An antibody Fv against the alpha subunit of RNA polymerase

The surface covered by this antibody Fv was made of helices and neighbouring loops, with leucines and aromatic rings set among polar side chains. It belonged to the alpha subunit of DNA-directed RNA polymerase from Planctomycetota. None of the binders was made or assayed, and all structures and binding effects were computed.

Target sequence: MPRIPLNSVDQQHDDLLAKLEMSTAEIGLTVRTTNCLEEKGIFTVRDLLNCTPADLLSISNFGEKTLDEVYSALEGVGFYRHTRQLARATAVAV

Starting design: VH: EVQLVESGAEVKKPGSSVKVSCKASGDSFKFYAFSWVRQAPGQGLEWMGGIIPVIGMINYAQKFQGRVTITADESTSTAYMELSSLRSEDTAVYYCARSPLEFPFSPESYYRMGVWGQGTTVTVSS VL: QSALTQPASVSGSLGQSVTISCTGSSSNIGYSGSVSWYQQHPGKAPNLMIYDSNRASGVSNRFSGSKSGNTASLTISGLQAEDEADYYCSSFGDDYRLVFGGGTKLTVL

Here is the predicted structure of the unmutated complex.
Amino acid sequence: MPRIPLNSVDQQHDDLLAKLEMSTAEIGLTVRTTNCLEEKGIFTVRDLLNCTPADLLSISNFGEKTLDEVYSALEGVGFYRHTRQLARATAVAV
Amino acid sequence: EVQLVESGAEVKKPGSSVKVSCKASGDSFKFYAFSWVRQAPGQGLEWMGGIIPVIGMINYAQKFQGRVTITADESTSTAYMELSSLRSEDTAVYYCARSPLEFPFSPESYYRMGVWGQGTTVTVSS
Amino acid sequence: QSALTQPASVSGSLGQSVTISCTGSSSNIGYSGSVSWYQQHPGKAPNLMIYDSNRASGVSNRFSGSKSGNTASLTISGLQAEDEADYYCSSFGDDYRLVFGGGTKLTVL
């Protein structure tokens, strides 16, 4: 298993805080998607994480394809709906 | 070692509410996930919901939706669970539990409850 | 009752091995793949033993976890008297909620 760098806990917390404040544009969402979100007051990763899939799908012109775009962008900066695939890869014991 | 210290036992009447507190020792309170788990006498464990303070995320089990309110106060490193409209079936031990956040982040983080409070007995009787 | 099914009880002799099963569905274990196991002695809070295939800090290597499809297993080898307790599995579902199994009472003979 990889070793954690010396100040890694504080670094992980700082990285999390910085990522939570990233704008929807900064995580690579299209201009169209960003505009839809901003009209509903959703500006940051933190705002996105506090929306349910149903909340997002209630936005005008925001369907399943746009929802997939949002979750793919969130995953690109380290926010997953579920991570067991990653944890399973590191915990293989047979 | 981190400790979770819960508020004392409560005796309540049906129809009232109870608010249980869970004070965490140690640093970085807001960077953990906190869950509430109850256990009625002779019964199994039942997850009620949880909170991830750094994100402001709150999740409730369907059974308790509408009756439970989970909050956190970062300044006092304390999580709270309030259960309303109490009935005799709510007689149980109420545990708080703490889980580390995983990186990459996922709400599955609740599943890894490594630190537990001592439990708060709530008795609902008429 | 619970969405995760465990046997009500299992037993084993000192020094032997036992396996406790936890069967869910595609909506929980099959969805997330995340499973954890808790030990609870009478009158005590639960104690995390296993998360997925990892042992929690301080947990003996006599405890191991595995998963195949929708079924997770906790195996305890070299049974000791202190292993006599209730054991609960838990998993995360597609409704973004945690669920516990009904529990298994382990008796050490």

Numbering runs sequentially along each chain and follows no antibody scheme. Binder residues carry the label VH or VL, and unlabelled residues belong to the target.

In the starting model, VH Phe31 lay against His13, Leu16 and Leu17. In CDR-H2, VH Val54, VH Ile55 and VH Met57 covered Leu16, Leu20 and Leu49, with backbone hydrogen bonds to Arg46 and Asn50. CDR-H3 followed the stretch from Gly78 to Thr83, while VL Tyr31 met His82 and VL Tyr96 met Pro53 and Arg81.

For VH Phe31→Ser/VL Asn54→Met, predicted binding was greatly weakened relative to the starting design. The variant could not be placed reliably on the target. Serine lacked the ring that had covered His13, Leu16 and Leu17, whereas VL Asn54 had made no lasting contact. The missing ring was therefore the likelier cause, although the mutations were not tried separately.

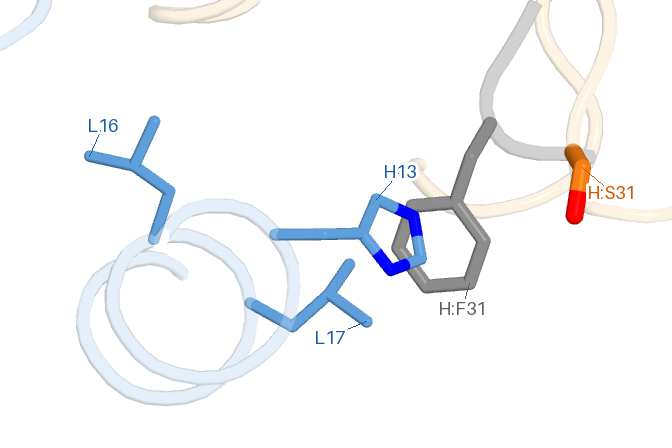
VH Phe31→Ser is shown with the old side chain gray, the new one orange, and target residues His13, Leu16 and Leu17 blue. Each close-up shows one of several predicted models, with close polar atoms joined by dashes; a bond that most other predictions lack is treated as absent in the text.

Adding VH Val54→Tyr/VH Glu108→Leu/VL Ser34→Tyr to the starting design was predicted to make binding much weaker. VH Val54 had rested on Leu16 and bonded to Arg46 through its backbone, but neither new tyrosine found a stable partner. VH Leu108 lost the glutamate's hydrogen bond to the Thr83 backbone and only grazed His82. The binder shifted, and VH Phe31 left Leu16.

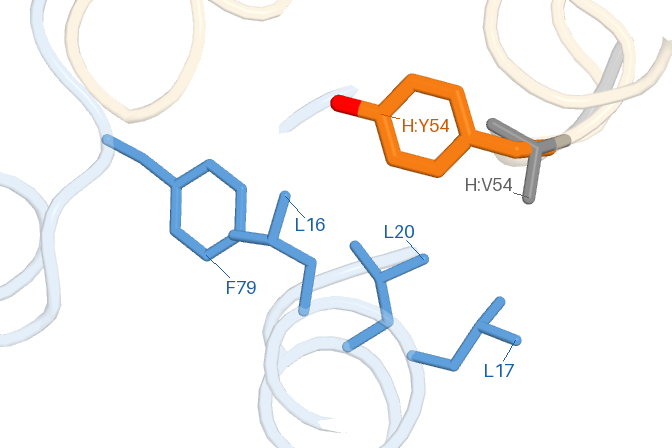
VH Val54→Tyr is shown with Leu16, Leu17, Leu20 and Phe79.

The binder was altered by VH Glu108→Phe/VL Ser34→Phe, and its modelled grip stayed about as it was. VH Phe108 leaned on Arg81 in place of the glutamate's contacts with His82 and Thr83, and VH Met57 left Leu49. VL Phe34 reached Thr83, which the serine had not held, so new packing may have offset the losses. The starting design was retained.

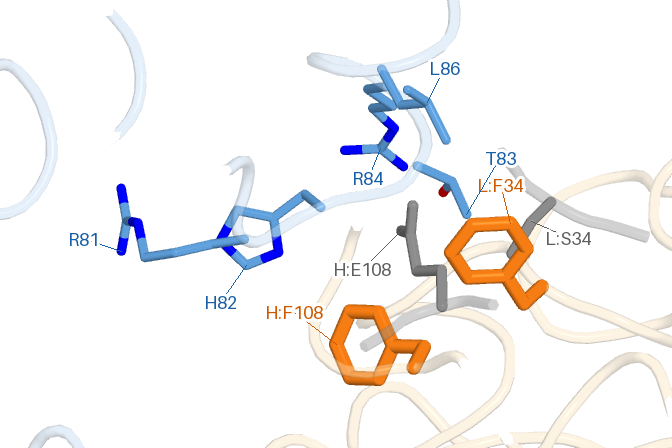
VH Glu108→Phe/VL Ser34→Phe is shown with Arg81, His82 and Thr83.

Introducing VH Val54→Asp/VH Gly56→Leu brought a decline in predicted binding. The aspartate exchanged the valine's contacts with Leu16 and Arg46 for packing and a hydrogen bond at His13, while the leucine, like the glycine, stayed at the margin near Asn50. The binder moved, and VH Phe103 lost Gln12 and Leu16. A carboxylate, costly to strip of water, may have been ill suited to this leucine-rich patch.

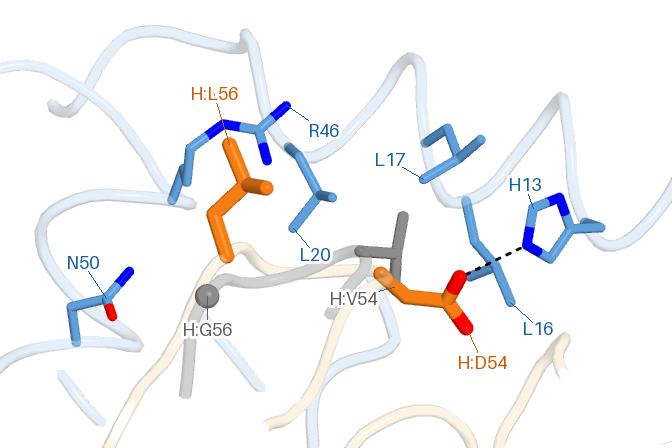
VH Val54→Asp/VH Gly56→Leu is shown with His13, Leu16, Arg46 and Asn50.

With VH Val54→Gln/VH Ser106→Leu/VH Pro107→Glu, computed binding fell far below that of the starting design. The original residues had rested on Leu16, His82 and Arg81, respectively. No dependable model of the new complex emerged, so contacts could not show which mutation mattered.

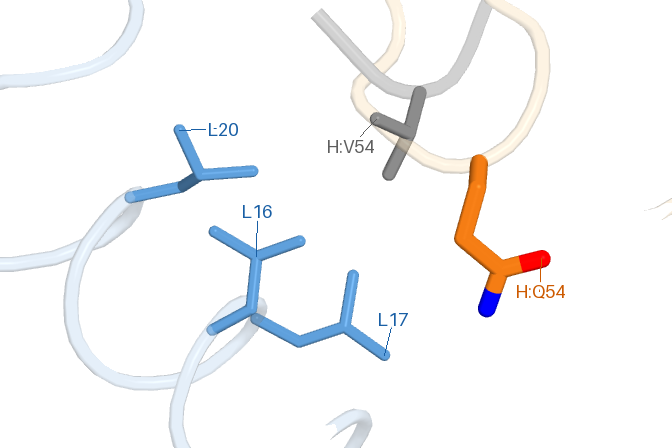
VH Val54→Gln is shown with Leu16, Leu17 and Leu20.

Adding VH Ile55→Lys/VH Pro104→Trp was predicted to make binding weaker. The lysine kept the backbone bond to Asn50 and bonded to the Leu49 backbone, but gave up the isoleucine's packing on Leu20. The tryptophan lay on Leu16, Leu49 and Phe79, whereas the proline had met Gly78, Tyr80 and Leu86. The binder shifted and shed contacts at VH Met57 and VH Phe103, perhaps to accommodate the large ring.

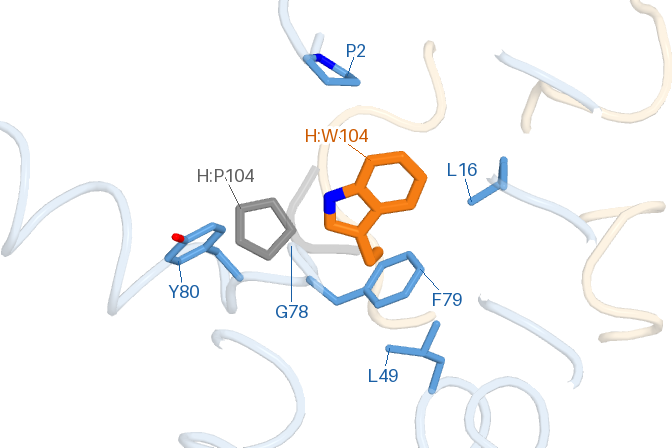
VH Pro104→Trp is shown with Leu16, Leu49 and Phe79, the old binder overlaid on the new pose.

The binder was altered by VH Pro104→Asn/VL Ser53→Ile, which tightened its predicted grip. The asparagine gave up the proline's packing and only brushed Tyr80, Arg81 and His82, and VL position 53 had no stable contact before or after. VH Phe105 gained Leu16 but lost its backbone bond to Gly78, VH Met57 moved from Leu49 to Asn50, and VH Pro107 left Arg81. Removing a rigid proline may have let the loop settle, though the contacts offered no clear explanation. This variant became the best design so far.

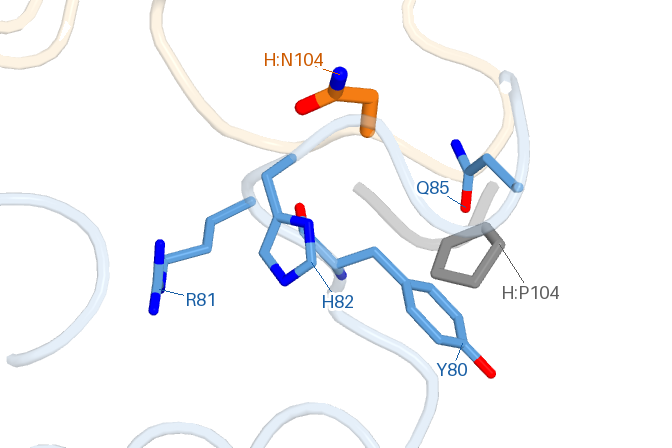
VH Pro104→Asn is shown with Tyr80, Arg81 and His82, the old binder overlaid on the new pose.

Introducing VH Phe105→Trp/VL Tyr96→Val into that design brought a decline in computed binding. The tryptophan kept Phe79 and reached Leu49, Tyr71 and Arg81, but left Leu16. The smaller valine lost the tyrosine's hold on Pro53 and only skimmed Thr52, while VH Ile55 came off Leu20. Broader contact by one ring apparently did not repay these losses.

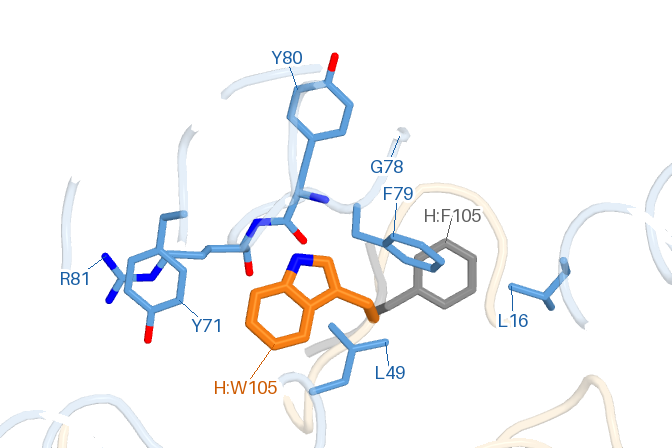
VH Phe105→Trp is shown with Leu16, Leu49, Tyr71, Phe79 and Arg81.

For VH Met57→Arg/VH Glu108→Asp/VL Leu98→Gly, predicted binding was essentially unchanged from the best design so far. The arginine added hydrogen bonds at Asn50, where methionine had simply packed. The aspartate traded packing on His82 and Thr83 for a hydrogen bond to Thr83, which VH Asn104 and VH Tyr111 also engaged. VL position 98 stayed uninvolved, and VL Tyr96 lost Pro53. The added polar contacts came with no net benefit, and the mutations were dropped.

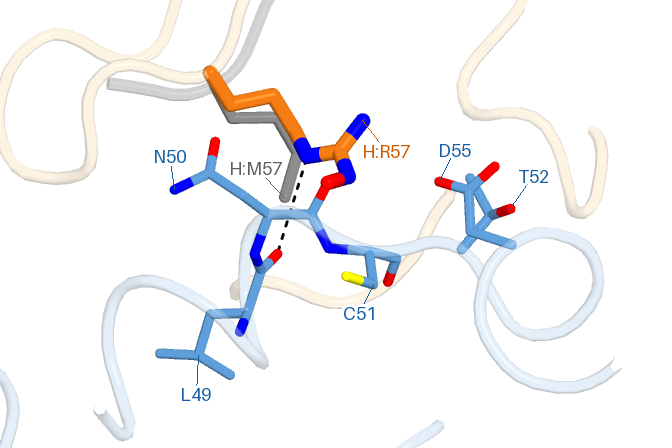
VH Met57→Arg is shown with Leu49, Asn50 and Cys51.

Adding VH Phe105→Tyr/VH Ser109→Gly was predicted to make binding tighter. The contacts did not explain this: the tyrosine kept Leu16 but lost Phe79, VH Ile55 left Leu20, and VH position 109 held no target residue in either form. Glycine may have permitted a more favorable loop shape. Both mutations were carried forward.

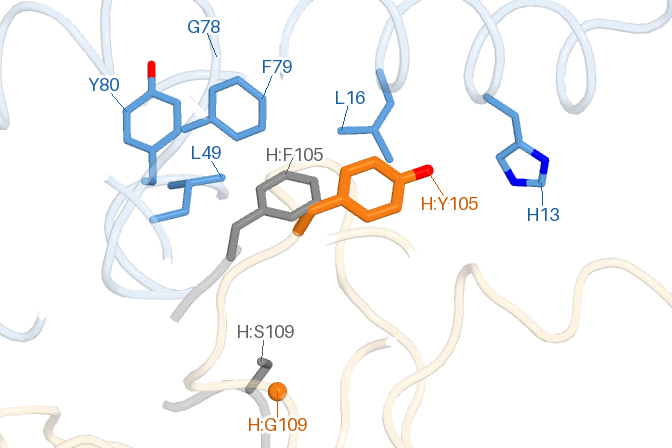
VH Phe105→Tyr/VH Ser109→Gly is shown with Leu16, Leu49, Phe79 and Tyr80.

The binder was next altered by VL Ser32→Trp/VL Ser34→Asp, and its modelled grip loosened greatly. Where the serines had only grazed His82 and Thr83, the tryptophan lay against Arg81 and His82 and the aspartate bonded to Thr83. VH Glu108 also gained Thr83, but VL Tyr96 lost a hydrogen bond to the Cys51 backbone. That loss and the cost of desolvating a charge may have contributed, though the contacts hardly explained so large a drop.

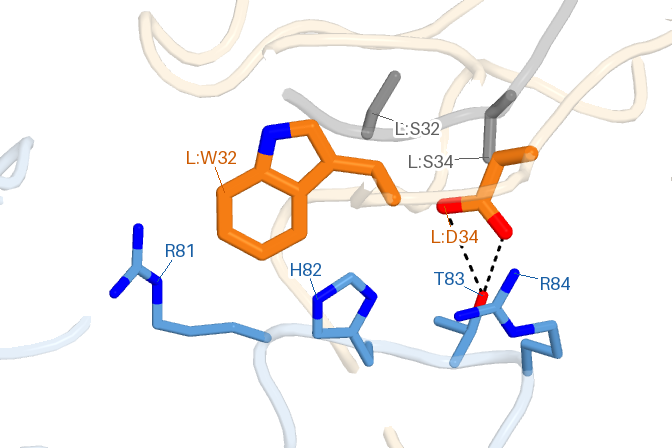
VL Ser32→Trp/VL Ser34→Asp is shown with Arg81, His82 and Thr83.

Introducing VH Ser106→Leu/VH Tyr111→Asn/VL Tyr31→Phe gave an improvement in predicted binding. The leucine replaced the serine's hydrogen bond to the Arg81 backbone with packing on Leu16 and Phe79. As the binder shifted, VH Tyr105 moved from Leu16 to Leu49 and Tyr80, and VH Ile55 regained Leu20. The ring at VL position 31 passed from His82 to Pro53, and VH position 111 lost a faint touch on Thr83. Fuller burial of the nonpolar surface was a plausible reason, though no single mutation could be credited. This became the best design so far.

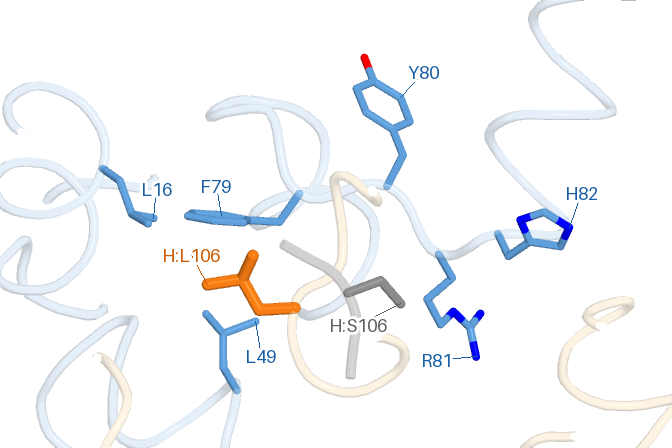
VH Ser106→Leu is shown with Leu16, Leu49, Phe79 and Arg81.

With VH Phe103→Tyr/VL Asp94→Leu, computed binding was greatly weakened relative to that design. Both positions were peripheral: the ring exchanged glancing contacts at His82 and Gln85 for others at Gln12, Gly78 and Tyr80, and the leucine, like the aspartate, brushed Pro53. VH Tyr105, however, lost its packing on Leu49, Tyr80 and Arg81, suggesting an indirect effect on the seating of CDR-H3.

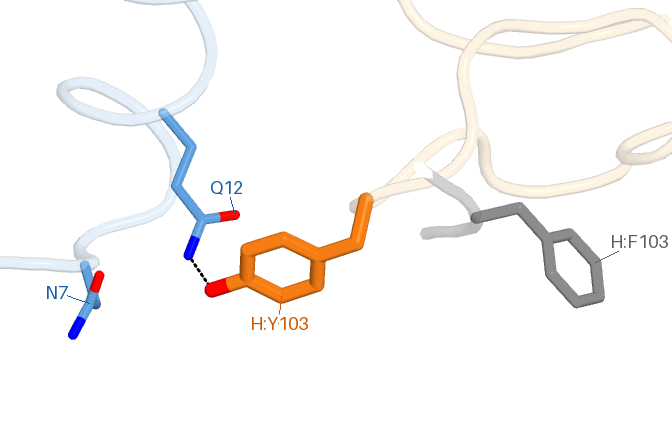
VH Phe103→Tyr is shown with Asn7 and Gln12, the old binder overlaid on the new pose.

Adding VH Phe103→His/VH Tyr105→Trp/VL Tyr96→Glu was predicted to make binding much weaker. The histidine remained marginal, while the tryptophan lost the tyrosine's packing on Leu49 and Phe79 and its backbone bond with Tyr80. The glutamate left Cys51, Thr52 and Pro53 for His82 and a salt bridge with Arg81. The binder moved, drawing VH Phe31 and VH Leu106 off Leu16. An ion pair seemed a poor exchange for so much packing.

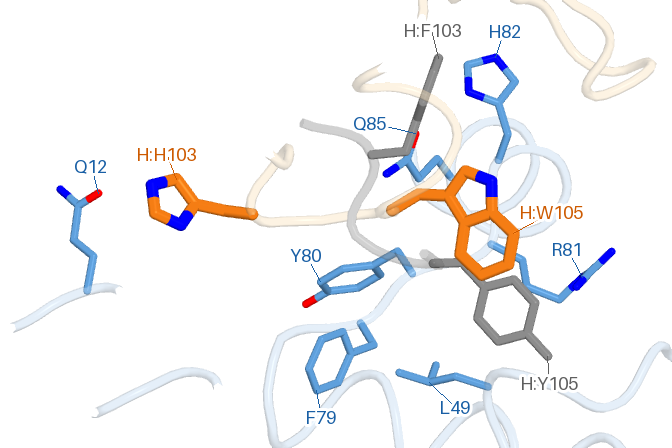
VH Phe103→His/VH Tyr105→Trp is shown with Gln12, Leu49, Phe79, Tyr80 and Arg81.

The binder was altered by VH Ser28→His/VH Lys30→Met/VH Tyr105→Phe, which left its predicted grip about the same. The histidine met Val9 and bonded to His13, which the serine had only skimmed, and the methionine lost the lysine's light touch on Leu17. The phenylalanine kept the tyrosine's contacts and added Tyr71, suggesting that the hydroxyl was dispensable in this setting. The mutations were not kept.

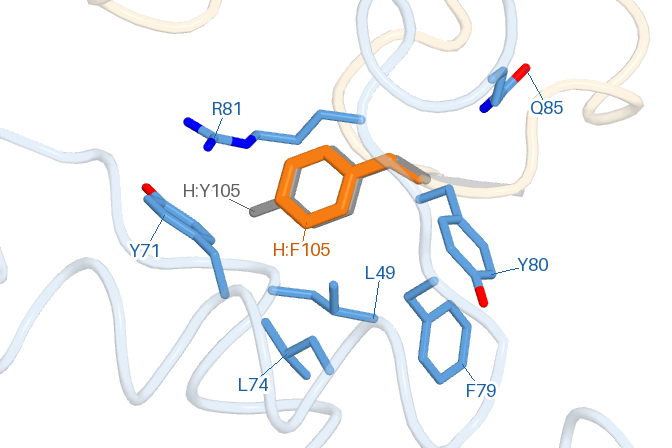
VH Tyr105→Phe is shown with Leu49, Tyr71, Phe79, Tyr80 and Arg81.

Introducing VH Phe103→Ile/VL Asp94→Pro brought a steep decline in predicted binding. The new residues were as peripheral as the old, just reaching Gly78 and Pro53, respectively. Yet the binder shifted, VH Tyr105 lost Leu49 and Phe79, and VH Pro107 lost Leu49, while VH Met57 gained a backbone bond to Asn50. Either a branched side chain or a proline could have reshaped its loop.

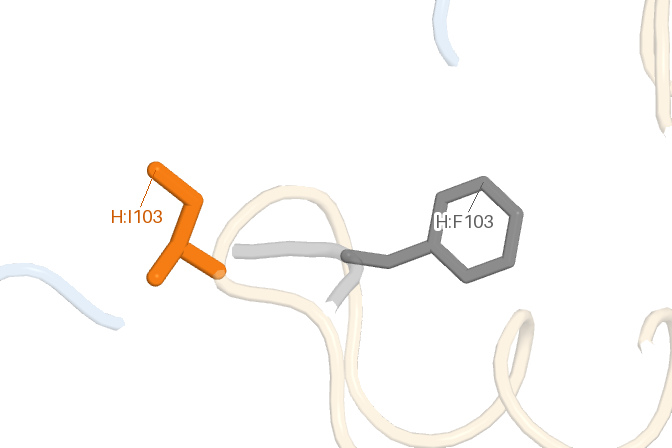
VH Phe103→Ile is shown with the old binder overlaid on the new pose and no target residue near enough to draw.

The best design overall combined VH Pro104→Asn/VL Ser53→Ile, VH Phe105→Tyr/VH Ser109→Gly and VH Ser106→Leu/VH Tyr111→Asn/VL Tyr31→Phe. Its interface was modelled with confidence, and it was predicted to bind far better than the starting design.

Final design: VH: EVQLVESGAEVKKPGSSVKVSCKASGDSFKFYAFSWVRQAPGQGLEWMGGIIPVIGMINYAQKFQGRVTITADESTSTAYMELSSLRSEDTAVYYCARSPLEFNYLPEGYNRMGVWGQGTTVTVSS VL: QSALTQPASVSGSLGQSVTISCTGSSSNIGFSGSVSWYQQHPGKAPNLMIYDINRASGVSNRFSGSKSGNTASLTISGLQAEDEADYYCSSFGDDYRLVFGGGTKLTVL

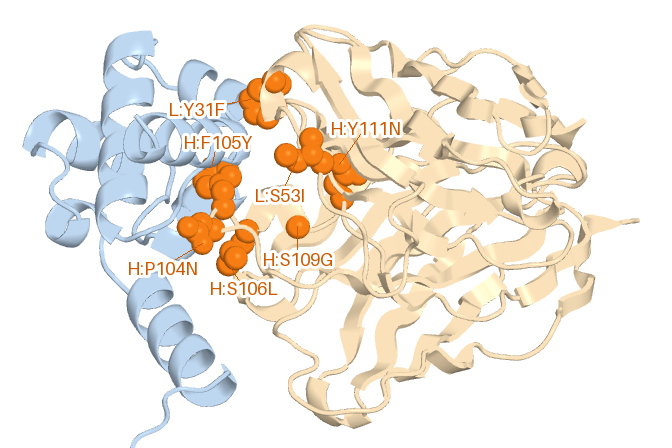
The whole final complex is shown with the target pale blue, the binder pale orange and side chains that differ from the start as orange spheres.

The predictions favored nonpolar cover for the target's leucines and Phe79: VH Phe31 on Leu16 and Leu17, VH Ile55 on Leu20, VH Leu106 on Leu16 and Phe79, and VH Pro107 on Leu49. At the centre, they favored tyrosine or phenylalanine at VH position 105, lying against Leu49 and Phe79 through Arg81 with its backbone bonded to Tyr80. Around this core, the CDR-H2 backbone bonded to Arg46 and Asn50, the rings of VL Phe31 and VL Tyr96 covered Pro53, and VH Glu108, VL Gly33 and VL Asp52 supplied hydrogen bonds to His82.

The predictions disfavored variants that replaced VH Phe31, VH Val54, VH Ile55 or VL Tyr96, put tryptophan at VH position 105, or carried VL Ser32→Trp/VL Ser34→Asp. They also disfavored changes to the seemingly peripheral VH Phe103 and VL Asp94. Because mutations always came in combination, each of these cautions remained an inference. Extra hydrogen bonds or a salt bridge at the rim did not reliably improve predicted binding, least of all when the nonpolar core was disturbed.